The target was a tetratricopeptide repeat protein from Kordiimonas, possibly a single domain of it.

Target sequence: MNRMYALIGIGLIGAGFTAAQADPTTYHLSQDRYIASGNAALEEGRLEDALTSFRKAVKKNITARERTVTLNSICAVENILGNAEAAVEACDAAIAADDGYWKAYVNRGNARAALGNHEGAIEDYCRANDISPSQVSGTFEARCNAQS

Starting minibinder sequence: MRLRDLSREERVDYVLRLVEKLYPPDDARRPGARPIRKRLLEAQAEALGDATPEEVEEALEEALSRHRDDPEARFALLQNLGFLVEERRRARR

This is the structural model for those sequences.
């Protein structure tokens, strides 16, 4: 039941929240009300409201995990809105916070492709594929495997 | 025929219908899913203009069929559909 709250949103913003985010000593969705508000807005498709809330959240003293996930959520929403440059900035910050968070590489790759940087997008998809295999399309996965 | 032969709105509606055919609309628990899919496809309308309907359908099947039980993956892969179409063309040459 608590895992339902950790998987808030439209499913693919941030390319999959994990059910294992629950703290075993406490049972929270999040301590930060702006993260909760942003996720609720996403579930309803209110993208600009979600961004406003997430931006407030990342300015507060939130956990490192919350920061990484929230920055990635900002990146994903900026991509949906067509703001690819802002998406790259947010994904850069998410990757700086956790360079093993494969979802941020997928989202940055999407943003880079939208900017016409196709080689940079391929690099990001391949990094995501190295971290978590089969999360990119088979054509991109095959290109990554041919490079090795 | 190329999708550019359709108006921009018709092009987006066409691809959205293909997505819904392959992955029927979500139940009531995800009321934002369809508007967000539409917004994603609107952002790609120009990139998809040179695609044929067959190219789009094949790319959708590649992008989404491996993730029938993973809607999160499906949205992420839908975001780069135009780039996937281009890359598929490159891989066949």
């Amino acid at each position: 039941m608590n895992r339902m709250y950790a998987l808030i949103g439209i499913g693919l913003i941030g390319a999959g929240f994990t059910a294992a985010q629950a703290d075993p000593t406490t049972y929270h969705l999040s301590q930060d009300r702006y993260i909760a508000s942003g996720n609720a807005a996403l579930e309803e498709g209110r993208l600009e409201d979600a961004l406003t809330s997430f931006r407030k959240a990342v300015k507060k003293n939130i956990t490192a995990r919350e920061r990484t996930v929230t920055l990635n959520s900002i990146c994903a929403v900026e991509n949906i809105l067509g703001n690819a440059e802002a998406a790259v900035e947010a994904c850069d910050a998410a990757i700086a916070a956790d360079d093993g968070y494969w979802k941020a590489y997928v989202n940055r790759g999407n943003a880079r492709a939208a900017l016409g940087n196709h080689e940079g997008a391929i690099e990001d998809y391949c990094r995501a594929n190295d971290i978590s295999p089969s999360q990119v399309s088979g054509t991109f996965e095959a290109r990554c495997n041919a490079q090795s | 025929m190329r999708l550019r032969d359709l108006s921009r709105e018709e092009r987006v509606d066409y691809v959205l219908r293909l997505v819904e055919k392959l992955y029927p609309p979500d139940d009531a628990r995800r009321p934002g899913a369809r508007p967000i899919r539409k917004r994603l496809l609107e952002a790609q309308a120009e990139a998809l203009g040179d695609a044929t309907p067959e190219e789009v359908e094949e790319a959708l099947e590649e992008a989404l069929s491996r993730h029938r039980d993973d809607p999160e993956a499906r949205f992420a892969l839908l975001q780069n559909l135009g780039f996937l179409v281009e890359e598929r063309r490159r891989a066949r040459r």

All structures and binding effects described here were inferred by computation, and none was observed experimentally.

## Candidate 1: position 84

Isoleucine in place of Leu84, in the binder's fourth helix, made a much poorer predicted binder. Leucine had rested against the target's Ser137, Thr139 and Phe140. Isoleucine no longer reached Thr139, and the binder's Glu62 also lost its hydrogen bonds to that residue, despite new salt bridges appearing elsewhere. Isoleucine branches closer to the backbone than leucine, which may have spoiled the fit. The starting design remained the template for the next change.

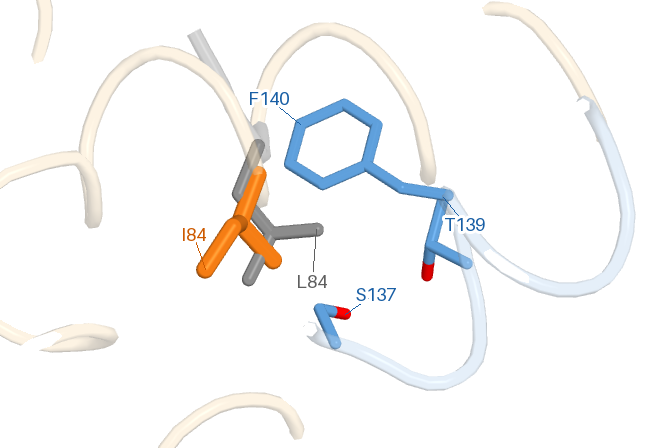
Isoleucine in place of Leu84 near target Ser137, Thr139 and Phe140, with the old side chain gray, the new one orange and target residues blue. Throughout, dashed lines are the polar contacts of just the one model drawn; the text follows the consensus of the predictions, so the two can differ.

## Candidate 2: positions 62, 77 and 79

This candidate put aspartate in place of Glu62 in the third helix, and methionine in place of Leu77 and asparagine in place of Gln79 in the fourth. It ranked higher and became the template.

The shorter Asp62 kept the hydrogen bonds to the target's Gly138 and Thr139. Methionine, long and flexible, touched target Val106 as well as Val136, which leucine had already reached. Asn79 stayed beside target Asn110 but lost glutamine's hydrogen bond. The binder also shifted, with its His67 bonding to the backbone of target Gln135 and its Glu72 pairing with target Lys103. Broader hydrophobic contact may have helped, but no single change could be credited.

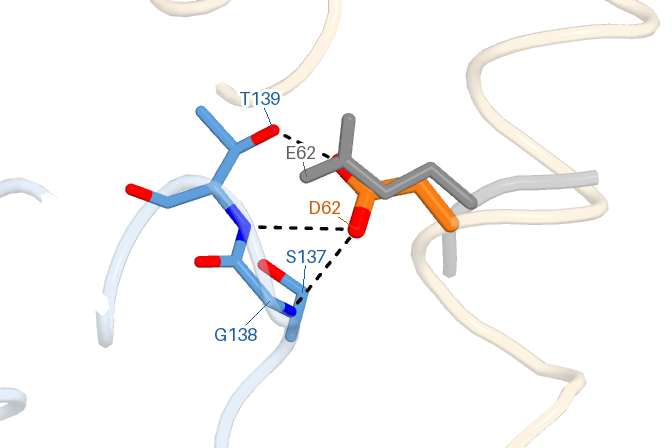
Aspartate in place of Glu62, with target Ser137, Gly138 and Thr139.

## Candidate 3: position 88

With tyrosine in place of Arg88 in the fourth helix, the modelled interaction got much weaker. In the template, arginine lay against the target's Thr139 and hydrogen-bonded to it. The candidate could not be placed reliably on the target, so its contacts were unknown. A rigid ring may have been unable to follow arginine's flexible path to the threonine. Arg88 was kept.

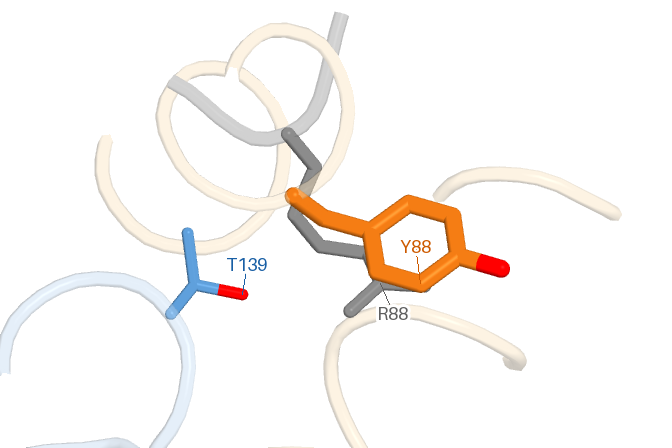
Tyrosine in place of Arg88, laid onto the template's pose beside target Thr139.

## Candidate 4: position 40

Tyrosine in place of Leu40, in the second helix, was expected to hurt considerably. Leucine had made a hydrophobic contact with the target's Ile80, whereas the tyrosine version had no dependable binding position. Plausibly, the larger ring and its polar hydroxyl did not fit there. The template was unchanged.

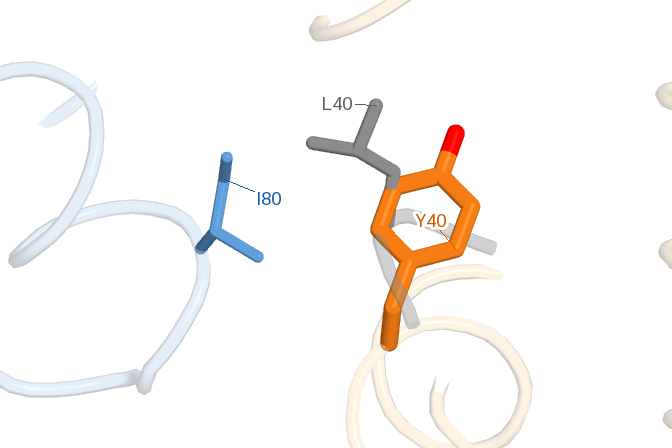
Tyrosine in place of Leu40, laid onto the template's pose beside target Ile80.

## Candidate 5: position 40

Isoleucine in place of Leu40 gave a better predicted binder. Both side chains touched the target's Ile80, so the contacts did not explain the gain. The two have the same size and similar hydrophobicity, which suggested a subtle difference in shape matching. Ile40 was carried into the template.

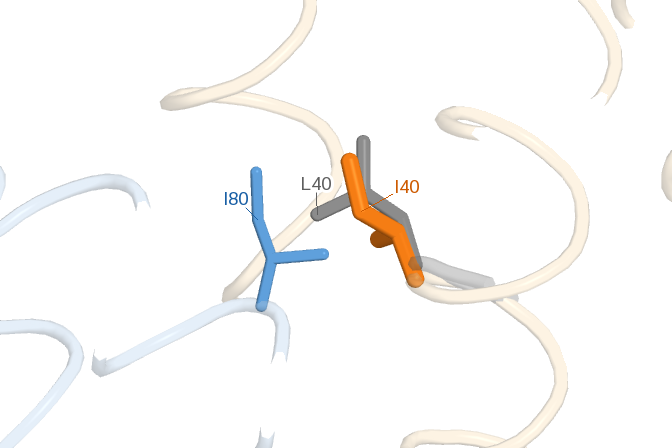
Isoleucine in place of Leu40, with target Ile80.

## Candidate 6: position 36

Tryptophan in place of Ile36, also in the second helix, ranked far lower. Isoleucine had sat against the target's Gly45 and Leu47. Tryptophan kept those neighbors, reached target Leu42 and hydrogen-bonded to its backbone. However, the binder moved, separating its Pro31 from target Glu43, its Arg39 from target Ile80 and its Arg66 from the backbone of target Ser134. Accommodating the large ring apparently cost more across the interface than it gained locally. Ile36 stayed.

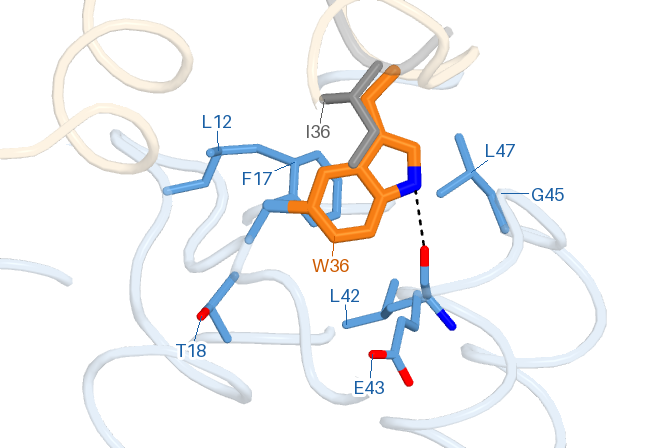
Tryptophan in place of Ile36, with the old binder laid onto the new pose, near target Leu42, Glu43, Gly45 and Leu47.

## Candidate 7: positions 40, 66 and 87

Leucine in place of Ile40, lysine in place of the loop residue Arg66 and leucine in place of Glu87 in the fourth helix together made the modelled interaction much weaker.

Leu40 still touched target Ile80, though it undid the earlier gain. Lysine preserved the salt bridge to target Glu141 but lost arginine's hydrogen bonds to the backbone of Ser134 and Val136; arginine's broad tip can serve several partners more easily. Leu87 retained contact with target Phe140 but gave up Thr139 and, being uncharged, the salt bridge to Arg143. Any of these losses could have mattered, and none of the changes was kept.

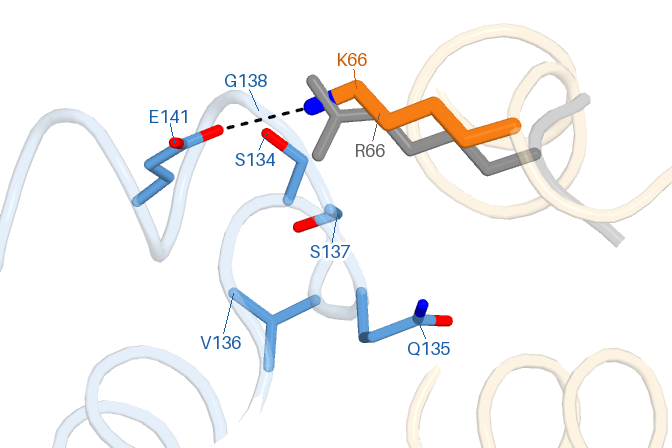
Lysine in place of Arg66, with target Ser134, Val136 and Glu141 among the residues drawn.

## Candidate 8: position 87

Tryptophan in place of Glu87 produced a far poorer predicted binder. Glutamate had lain along the target's Thr139 and Phe140 while pairing its negative charge with Arg143. No trustworthy arrangement emerged with tryptophan. Loss of the charge, added bulk or both could have been responsible. The template retained Glu87.

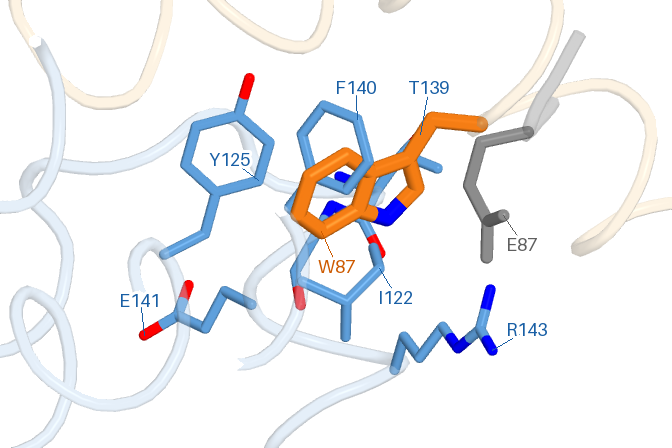
Tryptophan in place of Glu87, laid onto the template's pose near target Thr139, Phe140 and Arg143.

## Candidate 9: positions 73, 83 and 87

Serine in place of Ala73, tyrosine in place of Phe83 and proline in place of Glu87, all in the fourth helix, were expected to hurt badly, and the binder's placement became uncertain.

Ala73 had only grazed target Trp102, but Phe83 had nestled among target Ala113, His118, Ile122, Tyr125 and Phe140. Tyrosine would bring a hydroxyl into that largely hydrophobic pocket. Proline would remove the salt bridge to target Arg143 and, lacking a backbone amide hydrogen, could distort the helix. These possibilities could not be separated, and the candidate was dropped.

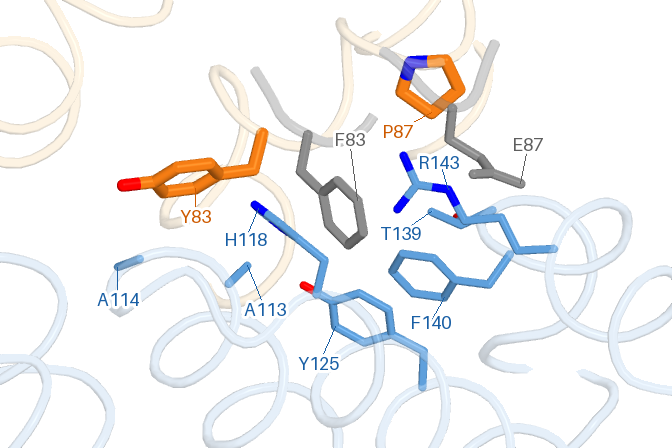
Tyrosine in place of Phe83 and proline in place of Glu87, near target Ala113, His118, Tyr125, Phe140 and Arg143.

## Candidate 10: positions 87, 88 and 90

A candidate with asparagine in place of Glu87, methionine in place of Arg88 and lysine in place of Arg90 ranked far lower, with no reliable model of its interface. Asparagine could not supply glutamate's salt bridge to target Arg143, nor methionine donate arginine's hydrogen bond to target Thr139. Lysine preserved the positive charge that Arg90 had held close to target Arg143. Losing polar partners at this end of the fourth helix was a plausible cause, and the template stood.

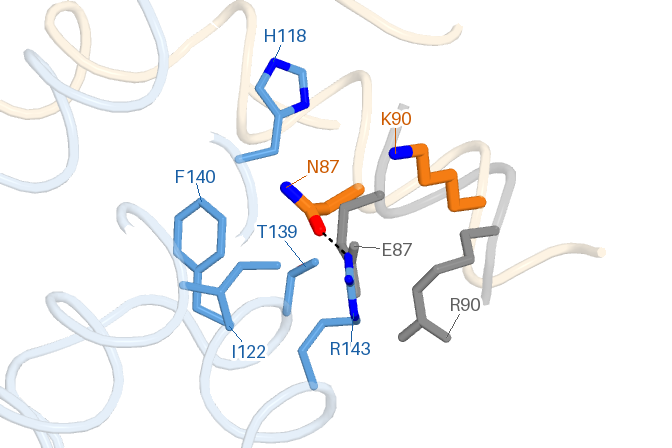
Asparagine in place of Glu87 and lysine in place of Arg90, near target Thr139, Phe140 and Arg143.

## Candidate 11: positions 31, 70 and 84

With histidine in place of Pro31, glutamine in place of Asp70 and isoleucine in place of Leu84, the modelled interaction weakened sharply. The first two positions lay in binder loops, where Pro31 had touched target Glu43 and Asp70 had formed a salt bridge with target Lys103, which neutral glutamine could not reproduce. The new contacts could not be established. Isoleucine at 84 had already been costly alone in the starting design, so the loop changes were not necessarily at fault. All three were discarded.

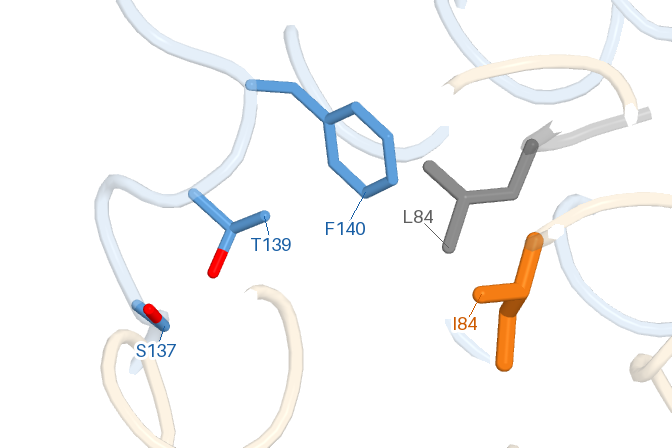
Isoleucine in place of Leu84, with target Ser137, Thr139 and Phe140.

## Candidate 12: positions 30, 79 and 90

Histidine in place of the loop residue Arg30, phenylalanine in place of the binder's Asn79 and glutamate in place of Arg90 gave a much poorer predicted binder, whose position on the target was unresolved.

Histidine, usually neutral, would probably forfeit Arg30's salt bridge to target Glu43. The binder's Asn79 had only brushed the target's Asn79, Ile80 and Asn110, and a ring might have crowded them. Glu90 would in principle turn repulsion from target Arg143 into attraction, but any benefit was hidden in the combination. The template did not change.

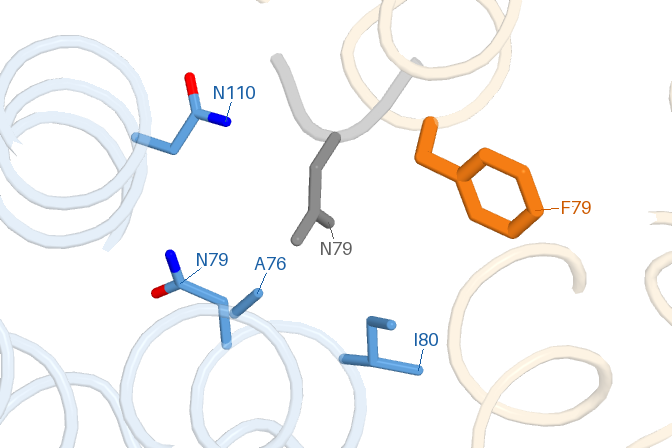
Phenylalanine in place of the binder's Asn79, laid onto the template's pose near target Ala76, Asn79, Ile80 and Asn110.

## Candidate 13: position 84

Valine in place of Leu84 was expected to hurt substantially. Of leucine's target partners, Ser137, Thr139 and Phe140, the shorter valine reached only Phe140. The binder shifted, its Asp62 lost the hydrogen bond to the backbone of target Gly138, and its Pro31 and Arg39 lost contacts too. Like isoleucine, valine branches near the backbone and missed Thr139, suggesting that leucine's shape mattered beyond its hydrophobicity. Leu84 was retained.

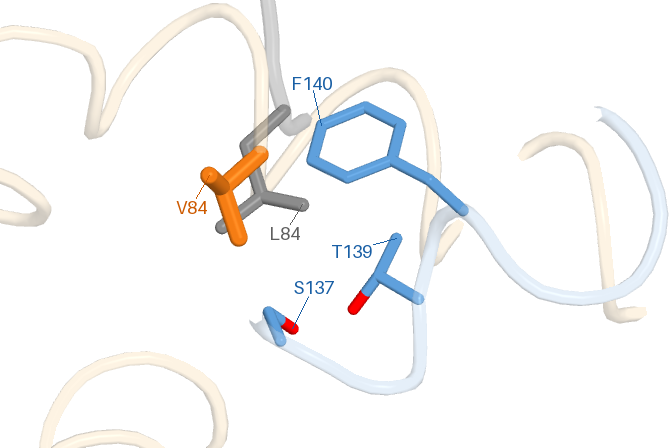
Valine in place of Leu84, with target Ser137, Thr139 and Phe140.

## Candidate 14: positions 80, 84 and 87

Lysine in place of Asn80, alanine in place of Leu84 and aspartate in place of Glu87 ranked far lower, and no credible binding geometry was found. The binder's Asn80 had hydrogen-bonded to target Asn110 and Tyr125, a role that a long, charged lysine might fill poorly. Alanine removed most of leucine's contact surface, and aspartate kept the charge but had less reach toward target Arg143. With the whole face of the fourth helix altered, no single cause stood out. The candidate was set aside.

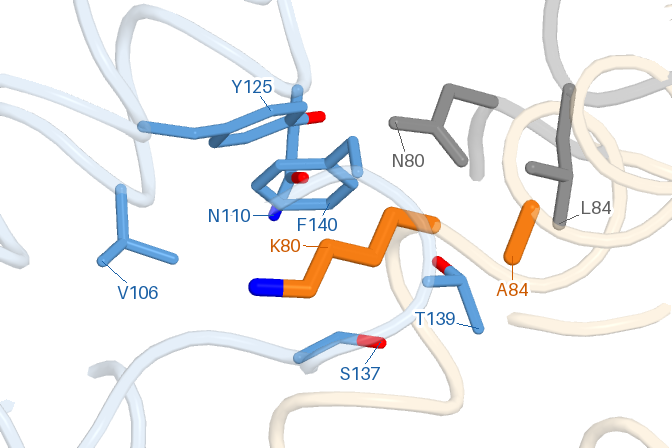
Lysine in place of Asn80 and alanine in place of Leu84, near target Asn110, Tyr125, Ser137, Thr139 and Phe140.

## Candidate 15: position 83

Asparagine in place of Phe83 made the modelled interaction far weaker and left the binder's location in doubt. A small polar amide probably could not fill the space that the ring had occupied among target Ala113, His118, Ile122, Tyr125 and Phe140. Because this change came alone, it pointed directly to Phe83 as an anchor, and that residue stayed.

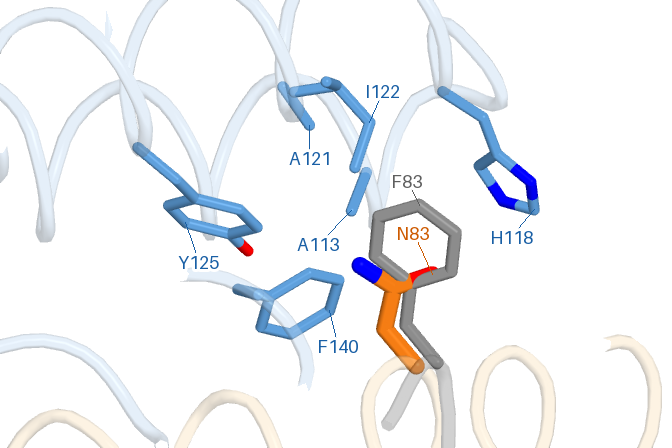
Asparagine in place of Phe83, laid onto the template's pose among target Ala113, His118, Ile122, Tyr125 and Phe140.

## Candidate 16: positions 39, 62 and 84

Valine in place of Arg39, tyrosine in place of Asp62 and serine in place of Leu84 yielded a much poorer predicted binder that could not be positioned with confidence. Valine might have been too short to reach target Ile80 as arginine had. Tyrosine replaced the compact carboxylate that bonded to target Gly138 and Thr139, while serine removed hydrophobic bulk beside the same loop. Their separate effects were unknown, and none was adopted.

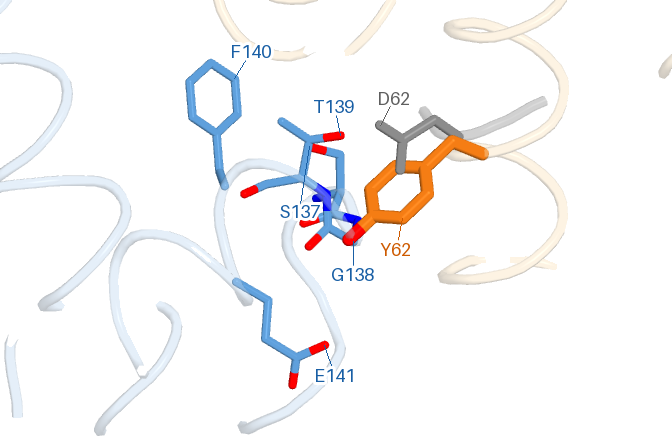
Tyrosine in place of Asp62, laid onto the template's pose near target Ser137, Gly138 and Thr139.

## The resulting design

Candidate 5 was the best overall. It carried Ile40, Asp62, Met77 and Asn79, ranked far higher than the starting design and had a confidently predicted interface.

Final sequence: MRLRDLSREERVDYVLRLVEKLYPPDDARRPGARPIRKRILEAQAEALGDATPEEVEEALEDALSRHRDDPEARFAMLNNLGFLVEERRRARR

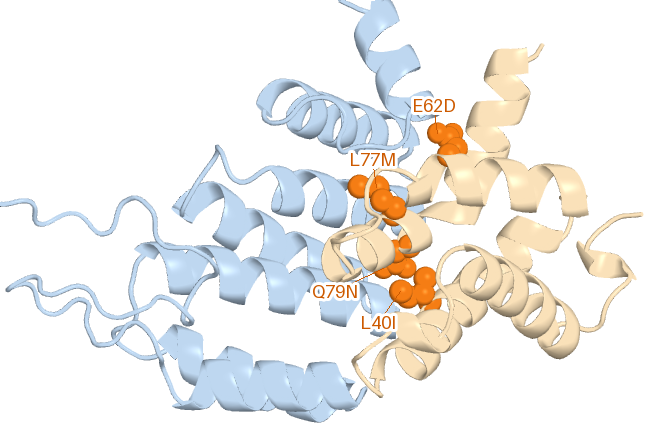
The whole final complex, with the target pale blue, the binder pale orange and the side chains that differ from the start as orange spheres.

The predictions favored a hydrophobic center on the binder's fourth helix: an aromatic ring at Phe83 for the pocket around target Ile122, Tyr125 and Phe140, and leucine at 84 against target Ser137, Thr139 and Phe140. On the second helix they favored medium-sized aliphatic side chains, with Ile36 against target Gly45 and Leu47, and Ile40 against target Ile80.

Around these, they favored well-matched polar groups, notably binder Glu87 for target Arg143 and binder Arg88 for target Thr139. Support came only from combined changes for binder Asp62 at target Gly138 and Thr139, Arg66 at target Glu141 and the nearby backbone, Asn80 at target Asn110 and Tyr125, and Met77 at target Val106 and Val136.

The changes to avoid, by these predictions, were bulky aromatics at binder positions 36, 40, 87 and 88, a small polar residue at 83, and isoleucine or valine at 84. An added local contact was not favored when it came with lost contacts across the rest of the interface.